A Minibinder for a DUF2247 Family Protein

The target is a DUF2247 family protein from Oxalobacteraceae; the chain considered here may be one domain of it.

Target sequence: MNLTPIPLSFIQQQTSLSWREALWAYQHKFIGPDHIVKLAQENLSLDSSERQFELSSTGKSAEWRILELLEQLATAEVDELPSSVTKKWLFLILAWIFENKDQLCDPLGEVEKIYAEFDYPHEIEKFVRYMPTSDDYHSDQHSYQANTMRLFKEWKQYLEVAKQNINKISRPYL

The binder is a 64-residue miniprotein that meets the target with two helices.

Starting binder sequence: MLKEKIEELLERAISKFLKSAKDHGPDPEDFEDFIKFLPQLVEEQIEKEKAKKKKKKKGKKKKK

Predicted structure:
């Protein structure tokens, strides 16, 4: 299955990105040069920094220049905890997979891949299909269909809580 | 003036793109993407001016 890359419009419906958060995702190949150029183009004004103005007008094929400008923009920002950046992207990717779950062969399998890729984050263990539960739910006593429904409920609940937490901590930096 | 702001925005964006093209040799797709960006830049500036006018009208109304 080929899930399309997360669109910038979807990201912006969920949260606002700092340049540090965009840099992390670019370096980890969750977003591409076209995402970065589009991000620089949004709300561009005469008050925007020279670097943002330059980035907004840089062709997406100039990937090394894009990275250079993105790094400069990120360095000028106030530091963020690496865990805060990682948690935001964990949420965004899982939200995008959830949005497309009915079009995927195995959306819970995609969760398993993300769990491994993000170094086994504890906050999503409740909906990783092969993980034991930490409550009184006994998966061996329920149908496959009921167990699957519980996993999707836990996934949706995580998304709702994580969205609130991310937006309480993060401020737009455009 | 809105016209002057739009003119300055466009001149700066075009100048930056041409410099980048000279330095990095643009792909034809980059040129197409840049041309599509210019209407967006104008539209967003017009939207900002509309929001400023709405804010000024609310401010005058509240002071009365």
């Amino acid at each position: 299955m080929n899930l399309t890359p997360i669109p910038l419009s979807f990201i912006q419906q969920q949260t606002s990105l700092s340049w540090r958060e965009a840099l992390w995702a670019y370096q980890h190949k969750f977003i591409g040069p076209d995402h970065i150029v589009k991000l620089a183009q949004e709300n561009l004004s005469l008050d925007s920094s020279e670097r943002q103005f330059e980035l907004s007008s840089t062709g997406k094929s100039a990937e090394w220049r894009i990275l250079e400008l993105l790094e400069q923009l990120a360095t000028a920002e106030v530091d963020e905890l690496p865990s805060s950046v990682t948690k935001k992207w964990l949420f965004l990717i899982l939200a995008w997979i959830f949005e497309n779950k009915d079009q995927l062969c195995d959306p819970l399998g995609e969760v398993e891949k993300i769990y491994a890729e993000f170094d086994y984050p504890h906050e999503i263990e409740k909906f990783v299909r092969y993980m034991p539960t930490s409550d009184d739910y006994h998966s061996d006593q329920h149908s496959y269909q009921a167990n699957t429904m519980r996993l999707f409920k836990e996934w949706k609940q995580y998304l709702e809580v994580a969205k609130q937490n991310i937006n309480k901590i993060s401020r737009p930096y455009l | 003036m809105l016209k002057e702001k739009i003119e300055e925005l466009l001149e700066r964006a075009i100048s930056k793109f041409l410099k980048s093209a000279k330095d990095h040799g643009p792909d034809p797709e980059d040129f197409e993407d840049f041309i599509k960006f210019l209407p967006q830049l104008v539209e967003e500036q017009i939207e900002k001016e509309k929001a400023k006018k709405k804010k000024k009208k609310k401010g005058k109304k509240k002071k009365k």

The site runs from Gln41 to Arg65 of the target, across helices and loops. It offers nonpolar surface at Leu44, Leu46 and Phe53, acidic groups at Glu50 and Glu54, and a largely polar stretch from Ser56 to Ser61 that includes Lys60. At the outset, the binder's first helix passes target Leu46, Phe53 and Ser57, while its second runs back from target Lys60 toward Leu44.

All structures and changes in binding described here are computed, and none is measured. Each mutant is made from, and compared with, the best design so far, called the reference.

1. If the binder undergoes F34L and L41A, its complex with the target is predicted to form far less readily. In the reference, these second-helix residues rest against the target, Phe34 on Ser57 and Leu41 on Leu44. Both mutations remove nonpolar bulk, which may leave the helix poorly supported, but the mutant cannot be placed reliably on the target. The starting design remains the reference.

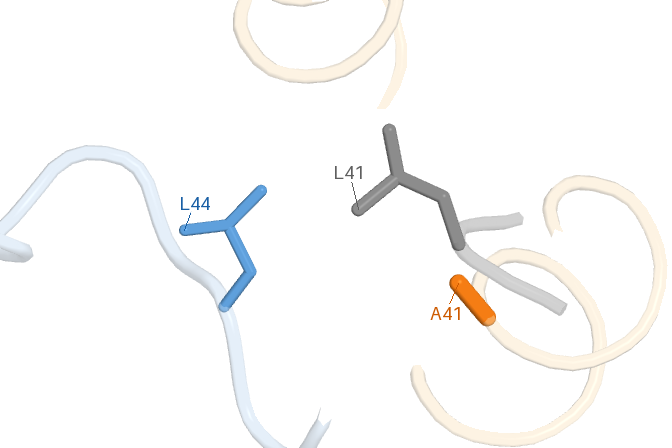
L41A near target Leu44, with the mutant laid onto the reference pose; the old side chain is gray, the new one orange and the target's residues blue. These views use one predicted model apiece and draw its polar contacts as dashes; the text counts only contacts that most of the models share.

2. The pair R12E and D30Q, compared with the reference, is predicted to reduce affinity greatly. Binder Arg12 forms a salt bridge with target Glu50 and lies against Phe53, while binder Asp30 hydrogen-bonds to the target loop at Lys60 and Ser61. The mutant has no dependable bound model. Charge reversal beside Glu50 plausibly turns attraction into repulsion, although D30Q may contribute.

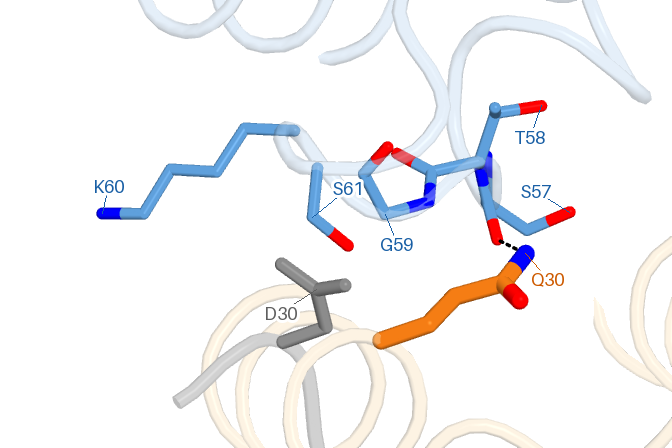
D30Q beside target residues Ser57 through Ser61.

3. K3E and A13L make the binder, by prediction, bind the target better. Binder Ala13, in the first helix, offers only a backbone hydrogen bond to target Ser57. Leucine keeps it and reaches target Leu44 and Phe53, and binder Lys16 also gains contact with Phe53. Added nonpolar burial seems to outweigh the second helix's lost contacts with target Asn43 and Leu44, since position 3 makes no steady contact in either form. Both mutations enter the reference.

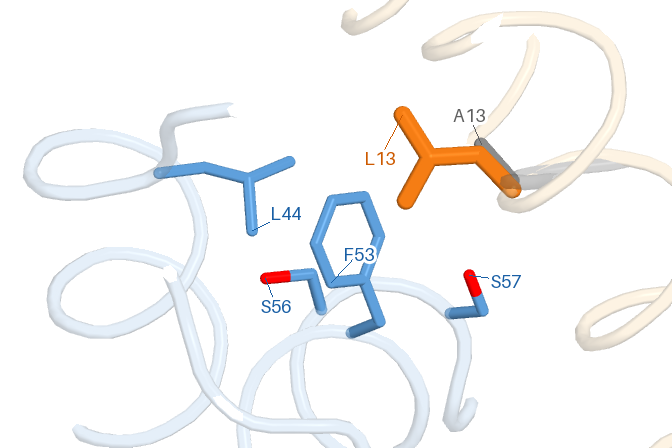
A13L among target Leu44, Phe53, Ser56 and Ser57.

4. K5Q with D30V is expected to leave the binder holding the target far less tightly. Binder position 5 loses its contact with target Leu46. Valine cannot reproduce the hydrogen bonds of binder Asp30 to target Lys60 and Ser61, and in a shifted pose it lies against target Val37, Ser57 and Lys60. The salt bridge from binder Asp33 to Lys60 also disappears, and the new contacts apparently fail to compensate.

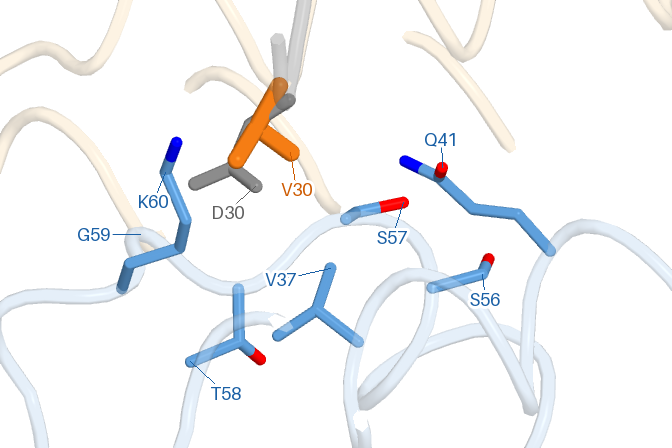
D30V near target Val37, Gln41, Ser57 and Lys60, with the old binder laid onto the new pose.

5. With L9Q, S20V, F34Y and Q45N, the complex is predicted to form much less readily. In the reference, binder Leu9 covers target Ser45, Leu46 and Phe53, and binder Phe34 meets Ser57, whereas Ser20 and Gln45 only graze the target. A polar amide would suit the surroundings of Leu9 poorly, but with four mutations and no trustworthy pose, that explanation is tentative.

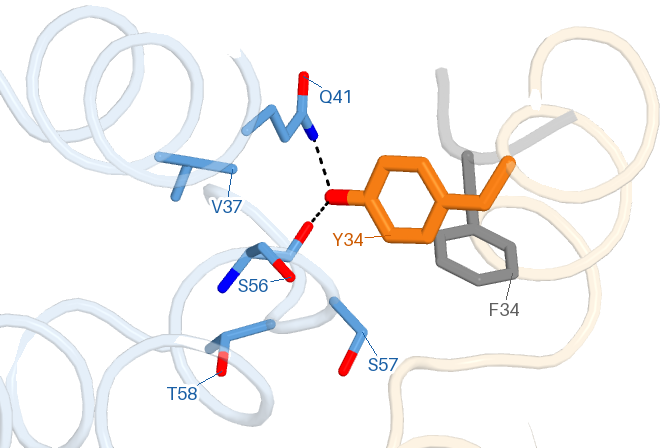
F34Y with target Val37, Gln41 and Ser56 through Thr58.

6. Relative to the reference, K5Q, E8Q, F17S and D27E are predicted to lower affinity sharply. All four original residues touch the target: Lys5 and Glu8 at Leu46, Phe17 at Ser57, and the loop residue Asp27 at Ser61. Losing the ring of binder Phe17 is the largest chemical change and may remove useful packing, though no reliable complex emerges to show it.

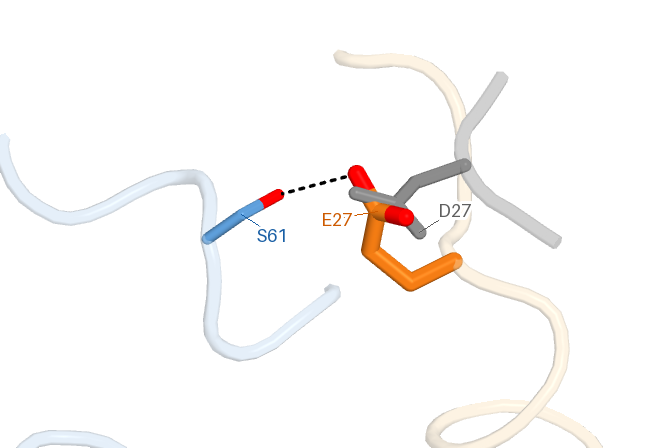
D27E next to target Ser61.

7. F34Y and L41M make the modelled binder bind worse. Binder Tyr34 stays against target Ser57 and adds a hydrogen bond to it, and binder Met41 settles on target Leu44, which the leucine only brushes. Binder Arg12 also gains a hydrogen bond to the backbone of target Leu46. These added contacts do not explain the decline.

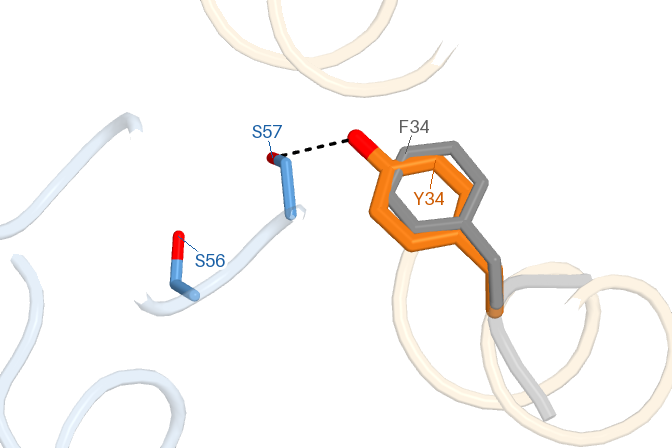
F34Y beside target Ser56 and Ser57.

8. L13Q and F34W, as computed, leave the binder attached less tightly. Binder Gln13 hydrogen-bonds to target Ser56 but gives up leucine's contacts with Leu44 and Phe53, while binder Trp34 still meets Ser57. Although binder Phe37 and Leu41 now reach target Leu44, the result is consistent with a preference for nonpolar packing at position 13. The larger ring at 34 may also carry a cost.

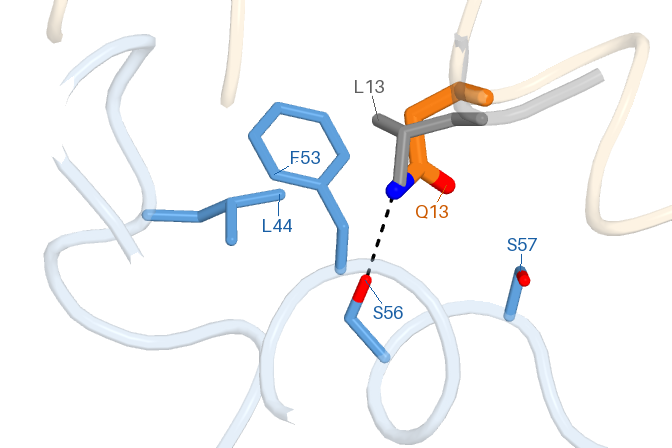
L13Q with target Leu44, Phe53, Ser56 and Ser57.

9. If the binder takes on E8V, L9V, S20D and E29R, its complex is expected to form far less readily. No pose is assigned with confidence, but the reference suggests two causes. Valine shortens binder Leu9, which reaches target Leu46 and Phe53, and arginine puts a positive charge where binder Glu29 pairs with target Lys60.

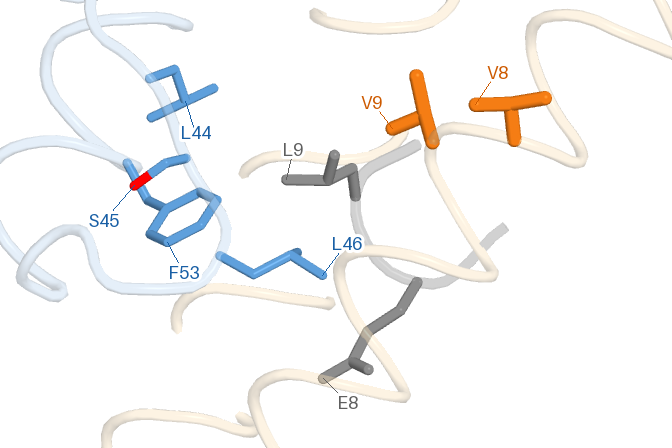
L9V and E8V near target Leu44, Ser45, Leu46 and Phe53.

10. E7I, K16V, F31T and I46V, compared with the reference, are predicted to enhance affinity. Of these binder positions, only 16 touches the target steadily. Valine forfeits lysine's salt bridge to target Glu50 but stays against Phe53 and Glu54, suggesting that a compact nonpolar group suffices. New hydrogen bonds join binder Arg12 and Asp33 to the backbones of target Leu46 and Lys60, respectively, and binder Glu29 to Ser61. Binder His24 loses its packing, and Leu13 its bond to target Ser57. No single mutation can be credited, and all four are carried forward.

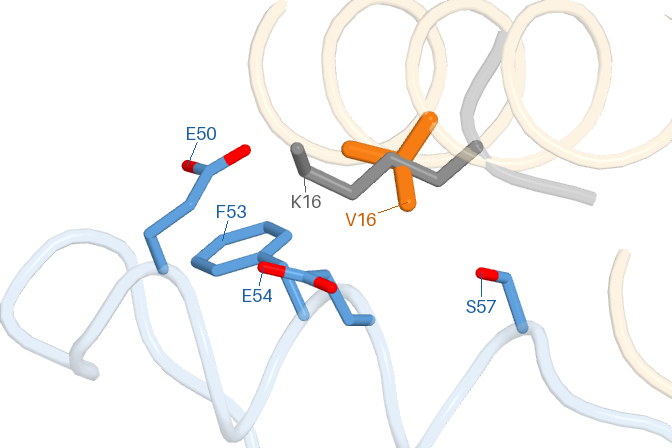
K16V facing target Glu50, Phe53, Glu54 and Ser57.

11. K5H and R12Y make the binder, in the prediction, bind far worse. Binder Lys5 touches target Leu46, and Arg12 engages the target through the Leu46 backbone, the Glu50 carboxylate and the Phe53 ring. Tyrosine might still cover that ring, but it cannot supply the salt bridge. This is a likely cost, though the mutant's placement is uncertain.

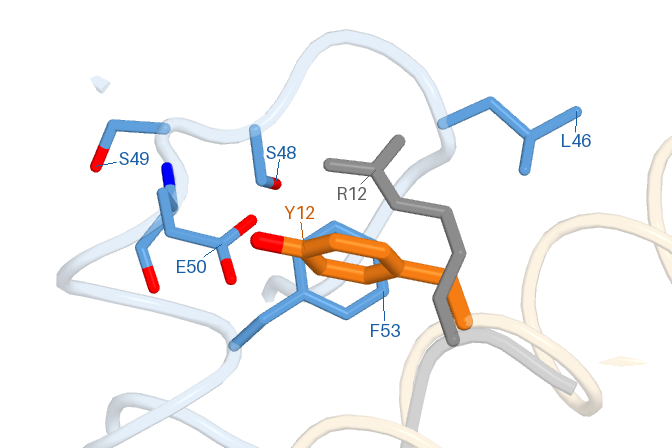
R12Y near target Leu46, Glu50 and Phe53, with the mutant laid onto the reference pose.

12. K5L, E8D, L9F and E29Q are expected to leave the binder much less tightly bound. The first three alter binder residues gathered around target Leu46, and the fourth alters a hydrogen-bond partner of target Ser61. Phenylalanine may be too bulky for the space that Leu9 fills, but there is no credible pose in which to check the fit.

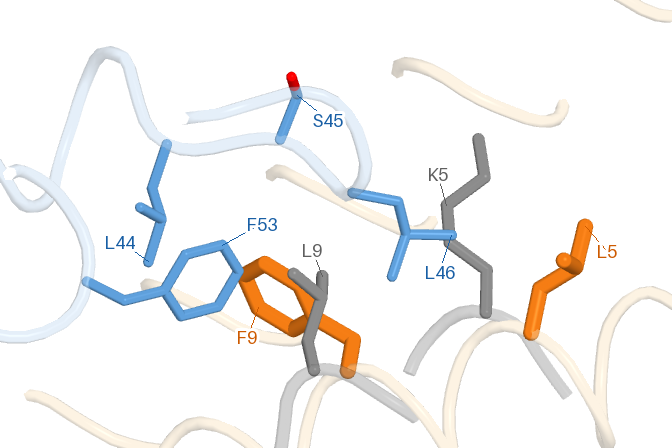
L9F and K5L beside target Leu44, Ser45, Leu46 and Phe53.

13. If the binder undergoes D23R and D30G, its complex is predicted to form more readily. In the reference, binder Asp30 now only rests on target Gly59, and glycine scarcely reaches that residue. Binder Arg23 replaces a residue with no steady contact and approaches the like-charged target Arg65. The contacts do not account for the gain. Both mutations join the reference.

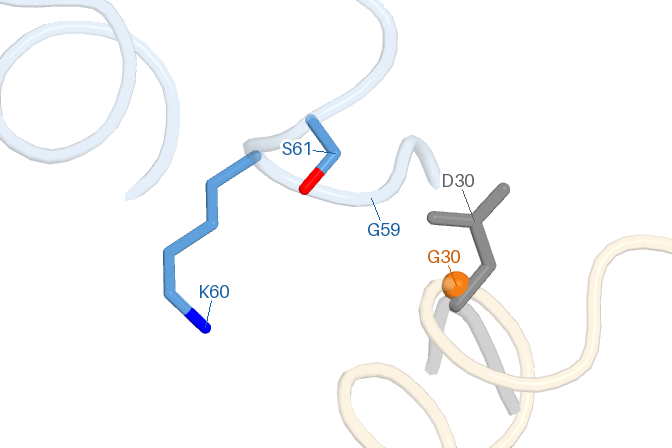
D30G alongside target Gly59, Lys60 and Ser61.

14. Against the reference, R12I with E44K is predicted to reduce affinity. Binder Ile12 retains contact with target Phe53 but loses the bonds to Glu50 and the Leu46 backbone. Binder Lys44 removes a like-charge pairing with target Glu42, yet binder Asp33 and Lys48 lose hydrogen bonds to the target backbone. Packing alone seems an inadequate substitute for arginine, although the two mutations are not separated.

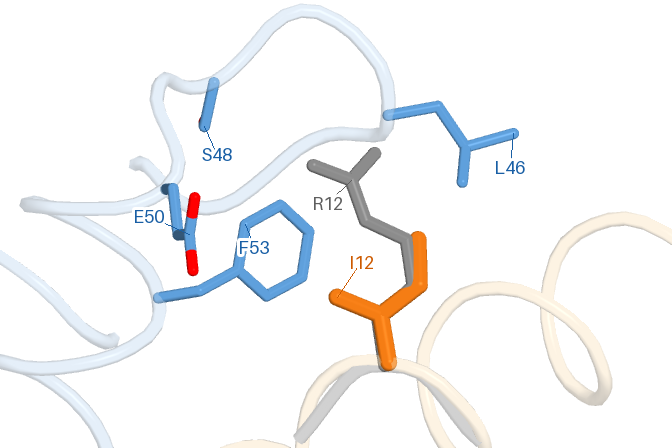
R12I with target Leu46, Ser48, Glu50 and Phe53.

15. F17Y, D33F, F37M and E44L make the computed binding far worse. Binder Asp33 holds target Lys60 by a salt bridge and a hydrogen bond to its backbone. Phenylalanine can make neither and lies instead against target Gln41, Leu44 and Ser56, while binder Met37 has no steady contact. The pose shifts, and binder Lys5 and Glu8 leave target Leu46, suggesting that the original second-helix contacts help keep the whole binder in register.

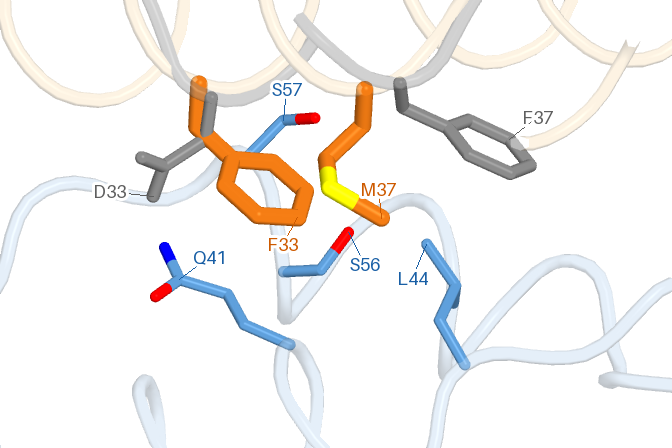
D33F and F37M near target Gln41, Leu44, Ser56 and Ser57, with the old binder laid onto the new pose.

16. V16S and F37M, as modelled, leave the binder holding far less tightly. Binder Ser16 keeps valine's contact with target Glu54 but loses Phe53; binder Met37 keeps phenylalanine's contact with target Gln41 but loses Ser56. Binder Leu13 picks up Ser56, yet thinner packing on one or both helices probably outweighs that addition.

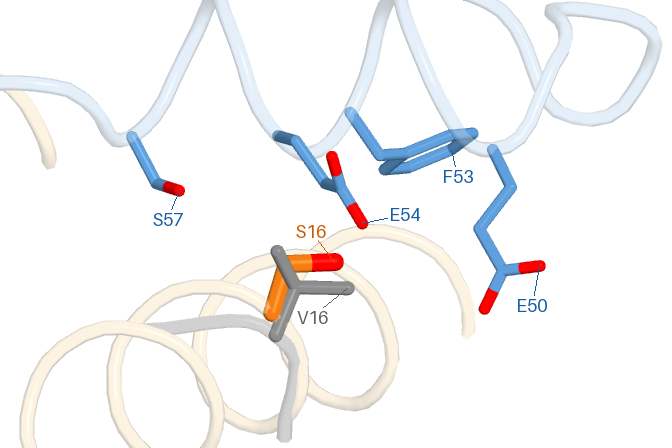
V16S facing target Glu50, Phe53, Glu54 and Ser57.

17. With L13D and H24W, the complex is predicted to form far less readily. Binder His24 only skims target Arg65, whereas Leu13 sits against target Leu44 and Phe53. Burying a carboxylate there would strip it of water without offering a charged partner. The bound arrangement is unresolved, so an effect of the tryptophan cannot be excluded.

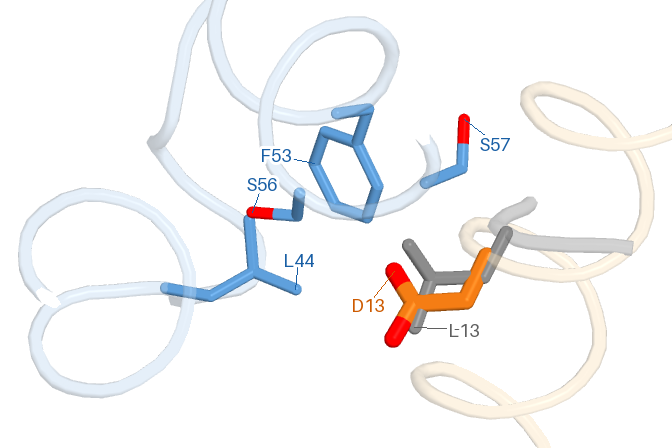
L13D among target Leu44, Phe53, Ser56 and Ser57, with the mutant laid onto the reference pose.

18. R12S, L13F, E29D and F37Q, compared with the reference, are predicted to reduce affinity greatly. In the binder, serine removes the partner of target Glu50, phenylalanine may crowd target Leu44 and Phe53, aspartate shortens the reach to target Ser61, and glutamine replaces the ring on target Gln41 and Ser56. Any of these may matter, and no secure pose distinguishes them.

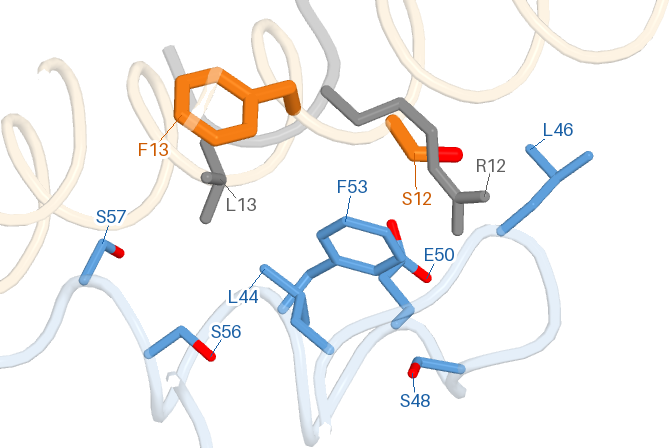
L13F and R12S with target Leu44, Leu46, Glu50 and Phe53.

The best design overall is mutant 13, which carries K3E, E7I, A13L, K16V, D23R, D30G, F31T and I46V. It is predicted to bind far better than the starting design, and its interface is modelled with confidence.

Final binder sequence: MLEEKIIELLERLISVFLKSAKRHGPDPEGTEDFIKFLPQLVEEQVEKEKAKKKKKKKGKKKKK

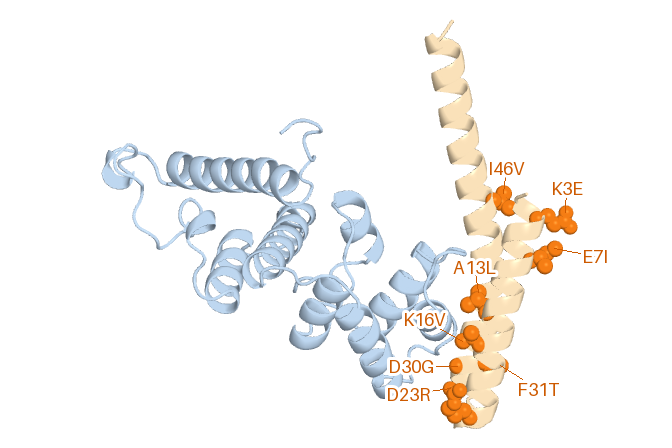
The final complex, with the target pale blue, the binder pale orange and side chains that differ from the start as orange spheres.

On the binder's first helix, the predictions favor aliphatic side chains of moderate size: Leu9, Leu13 and Val16, which together cover target Leu44, Leu46 and Phe53. Beside them they favor Arg12, which combines packing with a salt bridge to target Glu50 and a hydrogen bond to the Leu46 backbone. On the second helix they favor Asp33 opposite target Lys60, Glu29 within reach of target Ser61, and phenylalanines at 34 and 37 against target Ser57, Gln41 and Ser56. Glycine is accommodated at binder position 30, whereas mutants with valine or glutamine there fare poorly.

Because every mutant combines mutations, these preferences remain inferences. Within that limit, the predictions disfavor polar or aromatic replacements for the binder's leucines at 9 and 13, serine at 16, any replacement tried for Arg12, Phe34 or Phe37, and loss of the acidic groups facing the target's Lys60 loop.